Client: What chemical problem does this site on the transcription regulator PadR N-terminal domain-containing protein, from Bacillota, pose for a nanobody?

The target sequence, possibly a single domain of the protein, is: MARAKFQTLTEQMFYILLCLRTECCGTDVMEQVRQLTRDRVTVGPGTLYSLLDSFLQAGMIRETRVEGRKRSYLITEAGQKALEEEYRRLQILTADYEACTGERRRLE

The starting nanobody is: QVQLQESGGGLVQPGGSLRLSCAASGFFFHIFEMSWVRQAPGEGREWVSSISSLGTTTYYADSVKGRFTIARDNVKNTLYLLMDSLKSDDTAVYYCAREYSGDGEIDSWGQGTQVTVSS

Co-folded model of the target and the binder:
């Protein structure tokens, strides 16, 4: 395929990239996503490493210094842009919902 | 087990300074926004300050802006509140709080450290 970058991010992809804004190994990414979302989003090892490989191939993350046999990753400029684009897409989606339904977000 | 332990409170004269610390353990500190909240005797809880997960953005209540500085050290898993130009109105128990991502609700609290400013 000539196109390598993602059109939208799944919820798992979004949270993985969000956590990789700091250098992190794969096992810690899984636990960070779990903690951050209070278990709303979980990523199994197979899915995690498949997604990490896809992100590497797309240039959205890079491998960083390895300690022992653990490989760590960090988001790239391209990955950060993808994360920001998805954030804006979601903002528009929620704004459209509110405009059509009259919903107002409660602060409490 | 999420644990937050505040320290550094004490008795100080008006105009004085204190540095509060909060040692965090049992969770990945660097992924959470953290806050300081205080409670004066007979009053409700008052939000004081918040800091983003990586420390890049800070927020302050108007009552403390310009006098207090929030900081964090993600290597040492420690949250700080530097309090300058203390007033008697700052007398309270100060709590370290972890914010739940998404809604900004607080889901964990420390036991608090007493700050007393008396003339």

Consultant: The site is largely polar, with arginines, acidic residues, glutamines and threonines alongside a leucine. Water already satisfies polar groups well, so a binder must compensate for the water it displaces by matching shape and charge. All structures and outcomes here are computed predictions, and none is confirmed by experiment. Residues are numbered sequentially along each chain, without an antibody numbering scheme.

Client: With the starting nanobody as the reference, what does F28P in CDR1 do?

Consultant: It comes out behind in the prediction. Proline removes an aromatic ring and restricts the backbone, but neither version is placed reliably on the target, so contacts cannot explain the result.

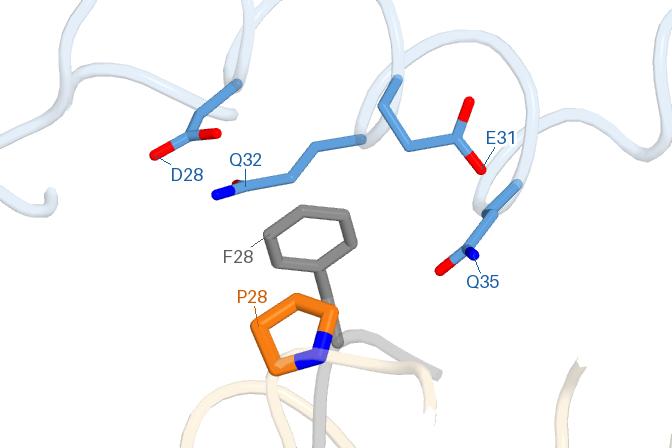
Close-up of F28P, with the old side chain in gray, the new one in orange, and target residues D28, E31, Q32 and Q35 in blue. Dashes in these pictures mark polar contacts in a single prediction; a bond that most other predictions lack is treated as absent in the text.

Client: What about E99L in CDR3?

Consultant: Predicted binding is stronger, and this candidate becomes the reference. The nanobody now adopts a credible position, although L99 has no lasting contact with the target. Replacing an acid with a hydrophobic side chain may help indirectly, perhaps by settling CDR3.

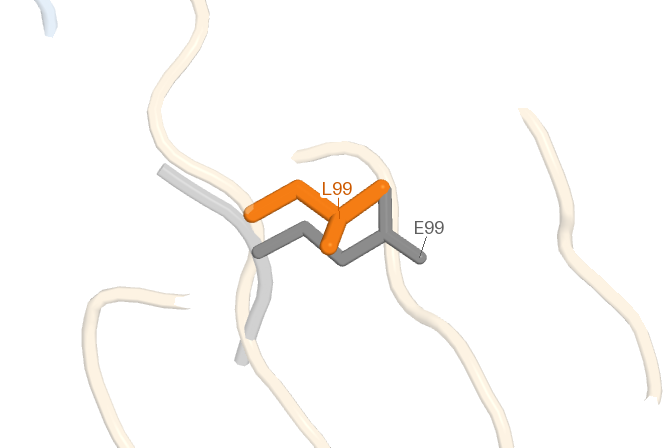
Close-up of E99L, with no target residue near enough to draw.

Client: How does H30S in CDR1 fare?

Consultant: It is predicted to destabilize the complex. H30 rests against target T22 and hydrogen-bonds to it, whereas with serine the nanobody's placement becomes uncertain. Serine can hydrogen-bond too, but probably lacks the reach and surface of the ring.

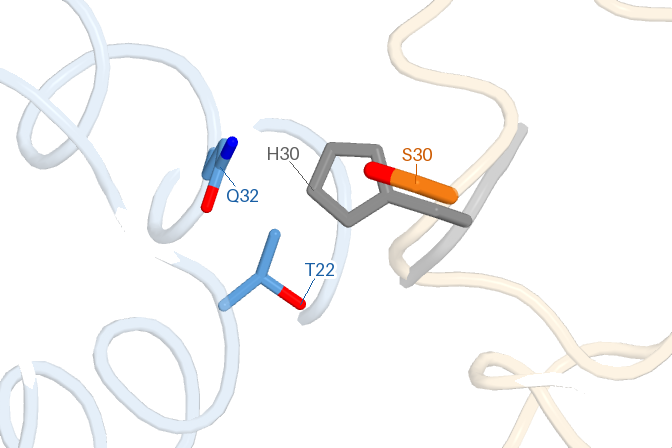
H30S beside target T22 and Q32.

Client: And G26S, in the same loop?

Consultant: The mutation is predicted to be harmless, with no clear gain, so G26 stays. Neither residue consistently touches the target, which may explain the tolerance.

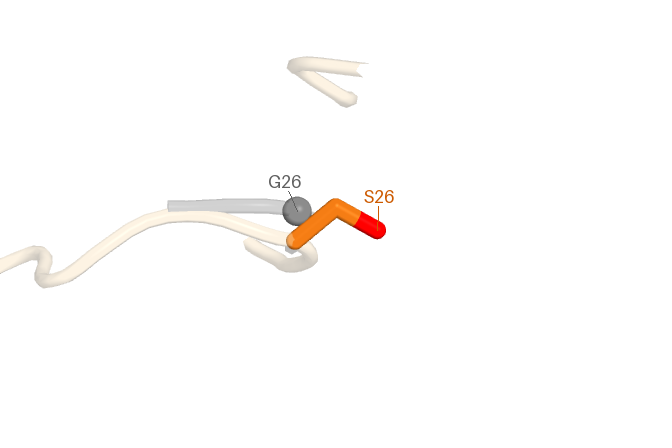
G26S, with no target residue close enough to show.

Client: What happens with F28L?

Consultant: Predicted binding is much weaker. In the reference, F28 lies against target D28, E31, Q32 and Q35, and its backbone hydrogen-bonds to Q35. With leucine, no reliable arrangement of the complex emerges. A broad, flat ring seems to cover this helical surface in a way that a branched side chain cannot.

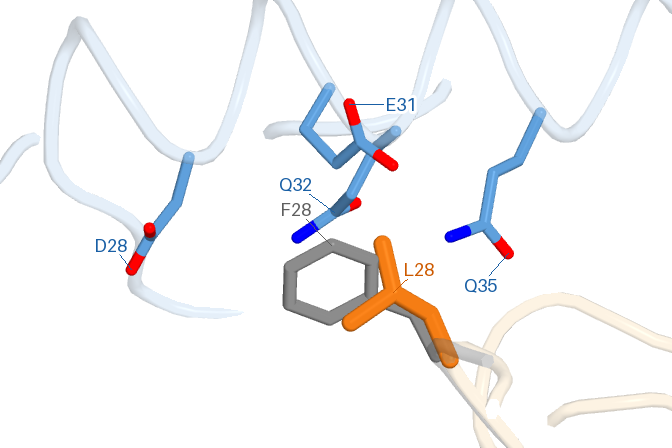
F28L with target D28, E31, Q32 and Q35.

Client: What does T56E do in CDR2?

Consultant: It is predicted to boost binding and joins E99L in the reference. T56 has no regular partner on the target, while the longer, negatively charged glutamate forms a salt bridge with target R21. Binder H30 also gains a hydrogen bond to target Q32.

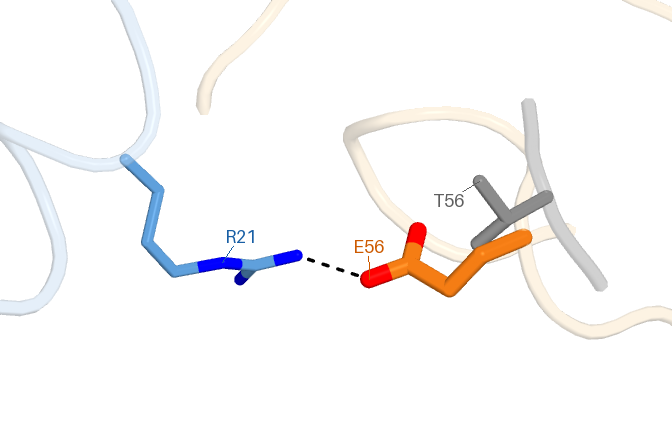
T56E and target R21.

Client: And E56Y at that same position?

Consultant: This candidate falls behind in the prediction, so E56 stays. The salt bridge to target R21 disappears, and tyrosine establishes nothing in its place. Since neither threonine nor tyrosine engages the arginine, negative charge is probably what counts here.

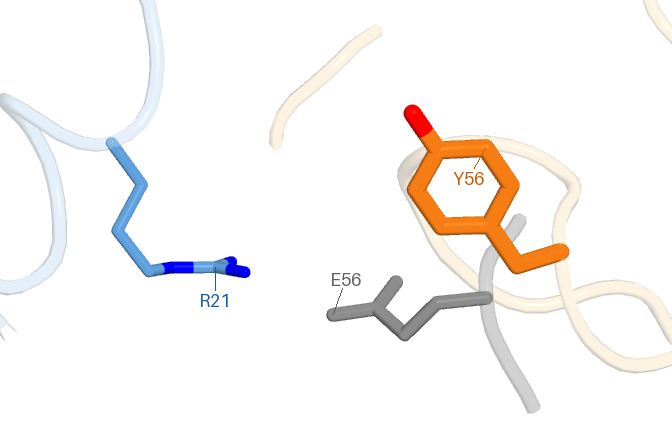
E56Y and target R21.

Client: Back in CDR1, what is the effect of F32T?

Consultant: It is predicted to diminish binding. F32 sits against target Q35 and L36, contacts that the smaller threonine does not maintain. Hydrogen bonds from binder Y100 to target R40 and from binder S101 to the backbone of target L36 also go, suggesting that the ring helps position CDR3.

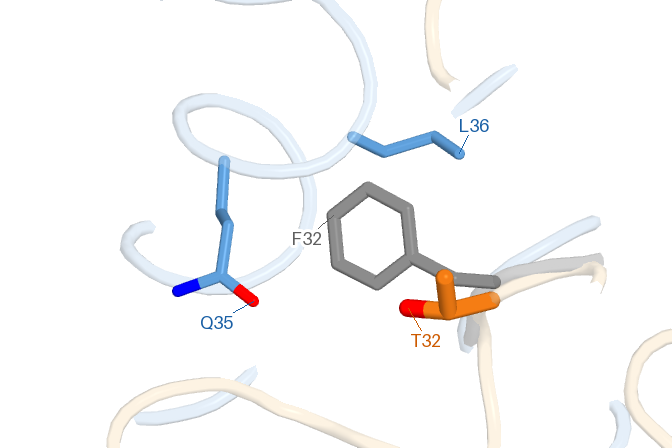
F32T with target Q35 and L36.

Client: How about its neighbor, with I31V?

Consultant: Predicted binding is essentially unchanged, and the reference keeps I31. Isoleucine touches target Q32 and L36, while valine, a carbon smaller, retains only Q32. The contact with L36 from this position appears dispensable.

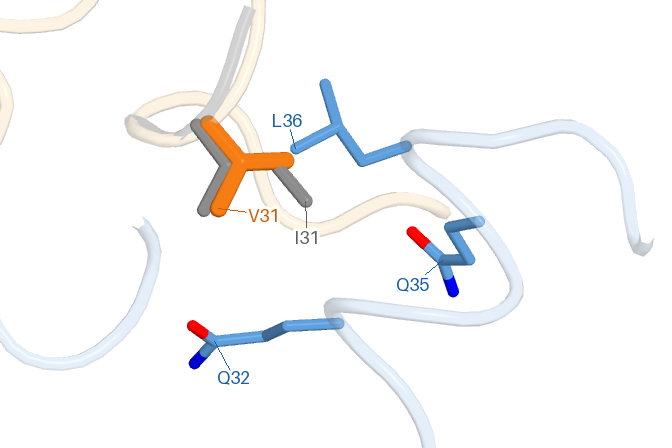
I31V with target Q32, Q35 and L36.

Client: What does F32V give?

Consultant: Weaker predicted binding. Like threonine, valine fails to keep the ring's contacts with target Q35 and L36. The two are similar in size but differ in polarity, so lost bulk is the likelier shared cause.

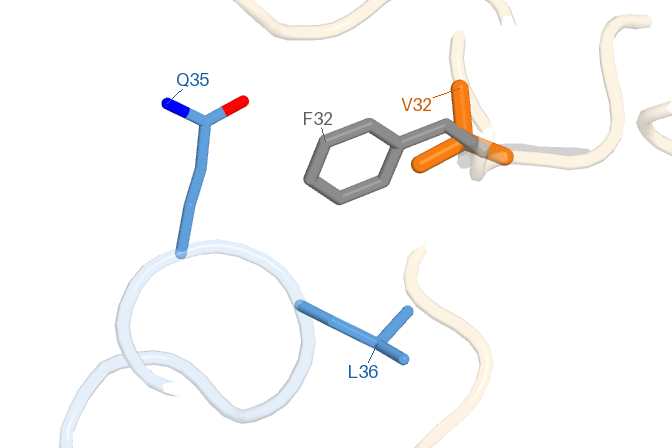
F32V beside target Q35 and L36.

Client: How does L54D in CDR2 compare with the reference?

Consultant: It is predicted to be harmful. L54 nestles against target R21 and T22, and aspartate trades that fit for a salt bridge with R21. Meanwhile, binder E56 loses its own bridge to R21, and binder H30 loses its hydrogen bond to target Q32. The acids may compete for the arginine, so the new bridge merely replaces an existing one.

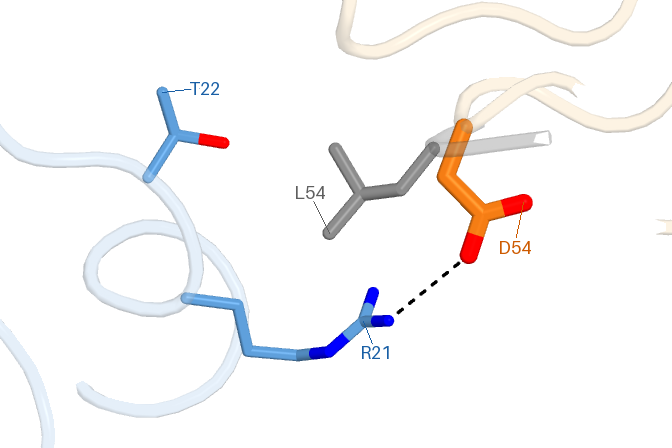
L54D with target R21 and T22.

Client: What about G104R in CDR3?

Consultant: It comes out ahead in the prediction and is carried forward with E99L and T56E. Neither glycine nor arginine holds a contact with the target, so the interface offers no direct explanation. A change in loop flexibility or overall charge is possible.

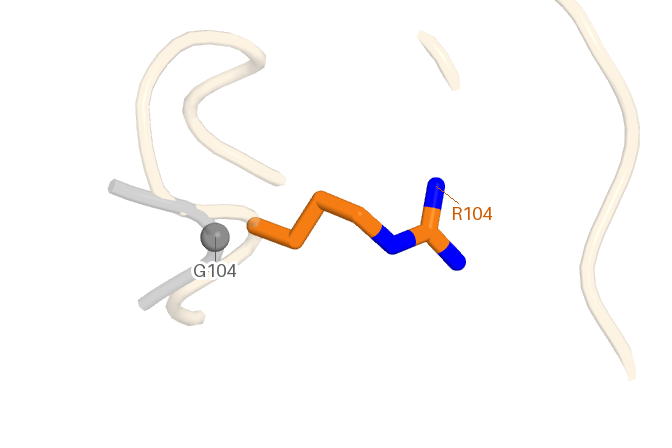
G104R, with no target residue within drawing range.

Client: And I106Y, further along that loop?

Consultant: The mutation is predicted to stabilize the complex, and it enters the reference. Neither side chain engages the target persistently, and binder H30 even loses its hydrogen bond to target Q32. The contacts leave this gain unexplained.

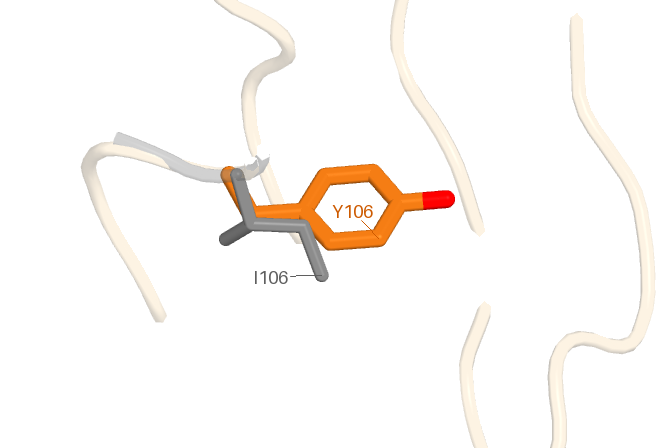
I106Y, with no target residue near enough to appear.

Client: What happens with L54N in CDR2?

Consultant: Predicted binding is weaker. Where leucine fits against target R21 and T22, asparagine only grazes R21, and the salt bridge from binder E56 is lost again. Because asparagine is neutral, competition between acids cannot explain both mutations. More likely, leucine's nonpolar surface helps hold R21 where E56 can reach it.

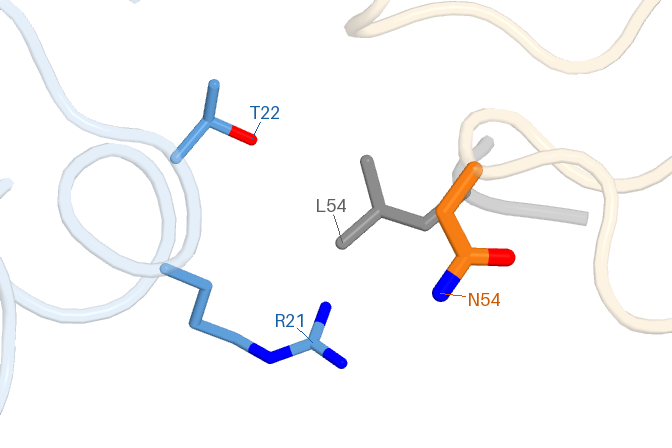
L54N beside target R21 and T22.

Client: How does F27L in CDR1 do?

Consultant: It comes out far behind in the prediction. Both side chains merely brush target Q35, but neighboring binder F28 loses its backbone hydrogen bond to Q35. New packing between binder D107 and target R38 does not make up the difference. F27 may support the shape of CDR1, which would make it important despite so little direct contact.

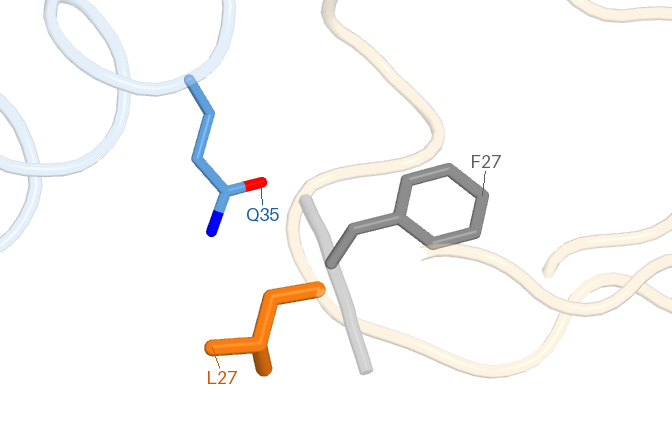
F27L and target Q35.

Client: What does F32V do now that the reference carries R104 and Y106?

Consultant: It is again predicted to diminish binding. Valine gives up the contacts with target Q35 and L36, and binder F28 no longer rests on target D28. Binder H30 regains its hydrogen bond to target Q32, but that apparently cannot replace the ring.

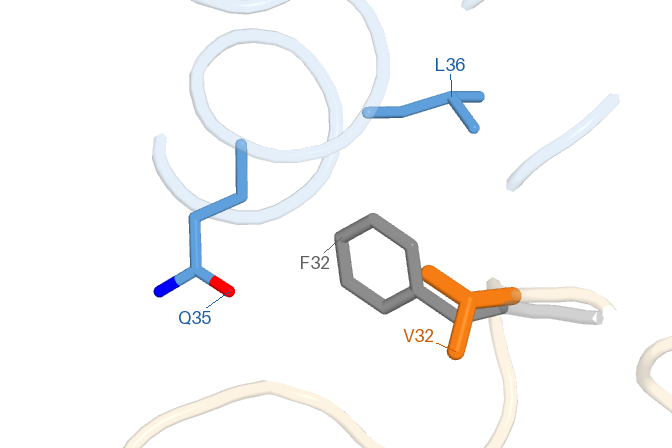
F32V with target Q35 and L36.

Client: And S53G in CDR2?

Consultant: The candidate is about level with the reference in the prediction, so S53 stays. Serine only skims target R21, and glycine has no persistent contact, so little seems to be at stake.

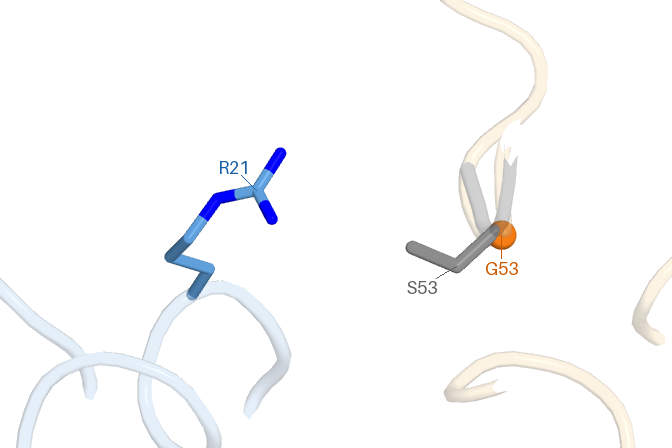
S53G and target R21.

Client: What is the effect of Y100R in CDR3?

Consultant: It is predicted to destabilize the complex severely. Y100 lies against target T37 and R38 and hydrogen-bonds to the backbone of T37. Arginine still touches R38, but loses the T37 contacts and brings positive charges close together. Binder D107 also loses its salt bridge to R38. Repulsion and the lost interactions probably both contribute.

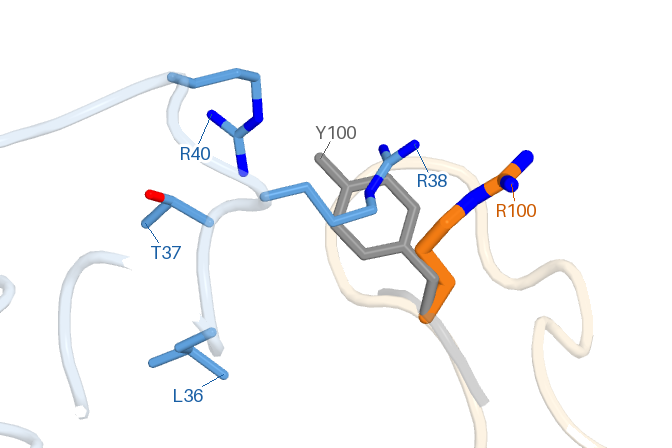
Y100R with target L36, T37, R38 and R40.

Client: Which design is best overall?

Consultant: The one carrying T56E, E99L, G104R and I106Y. Its predicted binding is far stronger than that of the starting nanobody, and its interface is modelled with confidence.

Its sequence is: QVQLQESGGGLVQPGGSLRLSCAASGFFFHIFEMSWVRQAPGEGREWVSSISSLGETTYYADSVKGRFTIARDNVKNTLYLLMDSLKSDDTAVYYCARLYSGDREYDSWGQGTQVTVSS

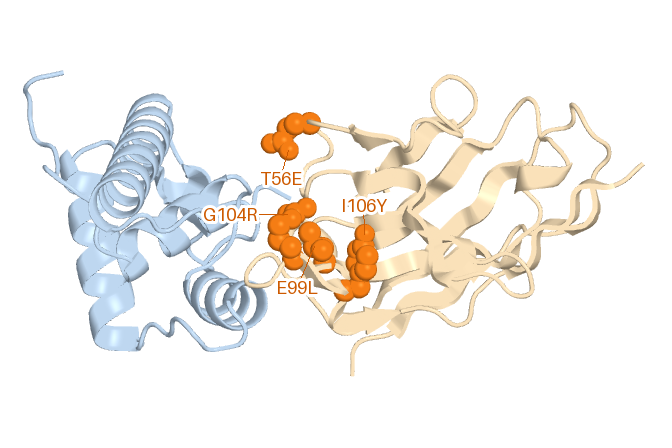
The whole final complex, with the target in pale blue, the binder in pale orange, and side chains that differ from the start as orange spheres.

Client: So what does this target want from a binder?

Consultant: The predictions favor aromatic rings laid against its largely polar surface, with acids placed to meet its arginines. In the binder's CDR1, that means F28 along the target helix from D28 to Q35, F32 against target Q35 and L36, and H30 hydrogen-bonded to target T22. Binder position 31 accepts isoleucine or valine.

In CDR2, they favor nonpolar L54 against target R21 and T22, with E56 supplying the negative charge for R21. In CDR3, they favor Y100 against target T37 and R38. Binder D107 pairs with R38 as well, although no mutation tests it directly. Binder F27, L99, R104 and Y106 are also preferred despite little or no direct contact, presumably for indirect reasons.

The predictions argue against shrinking the CDR1 rings, making position 54 polar, removing the acid at 56, or putting a positive charge at 100 beside target R38. They favor a new salt bridge where it leaves the existing packing and charge pairs intact.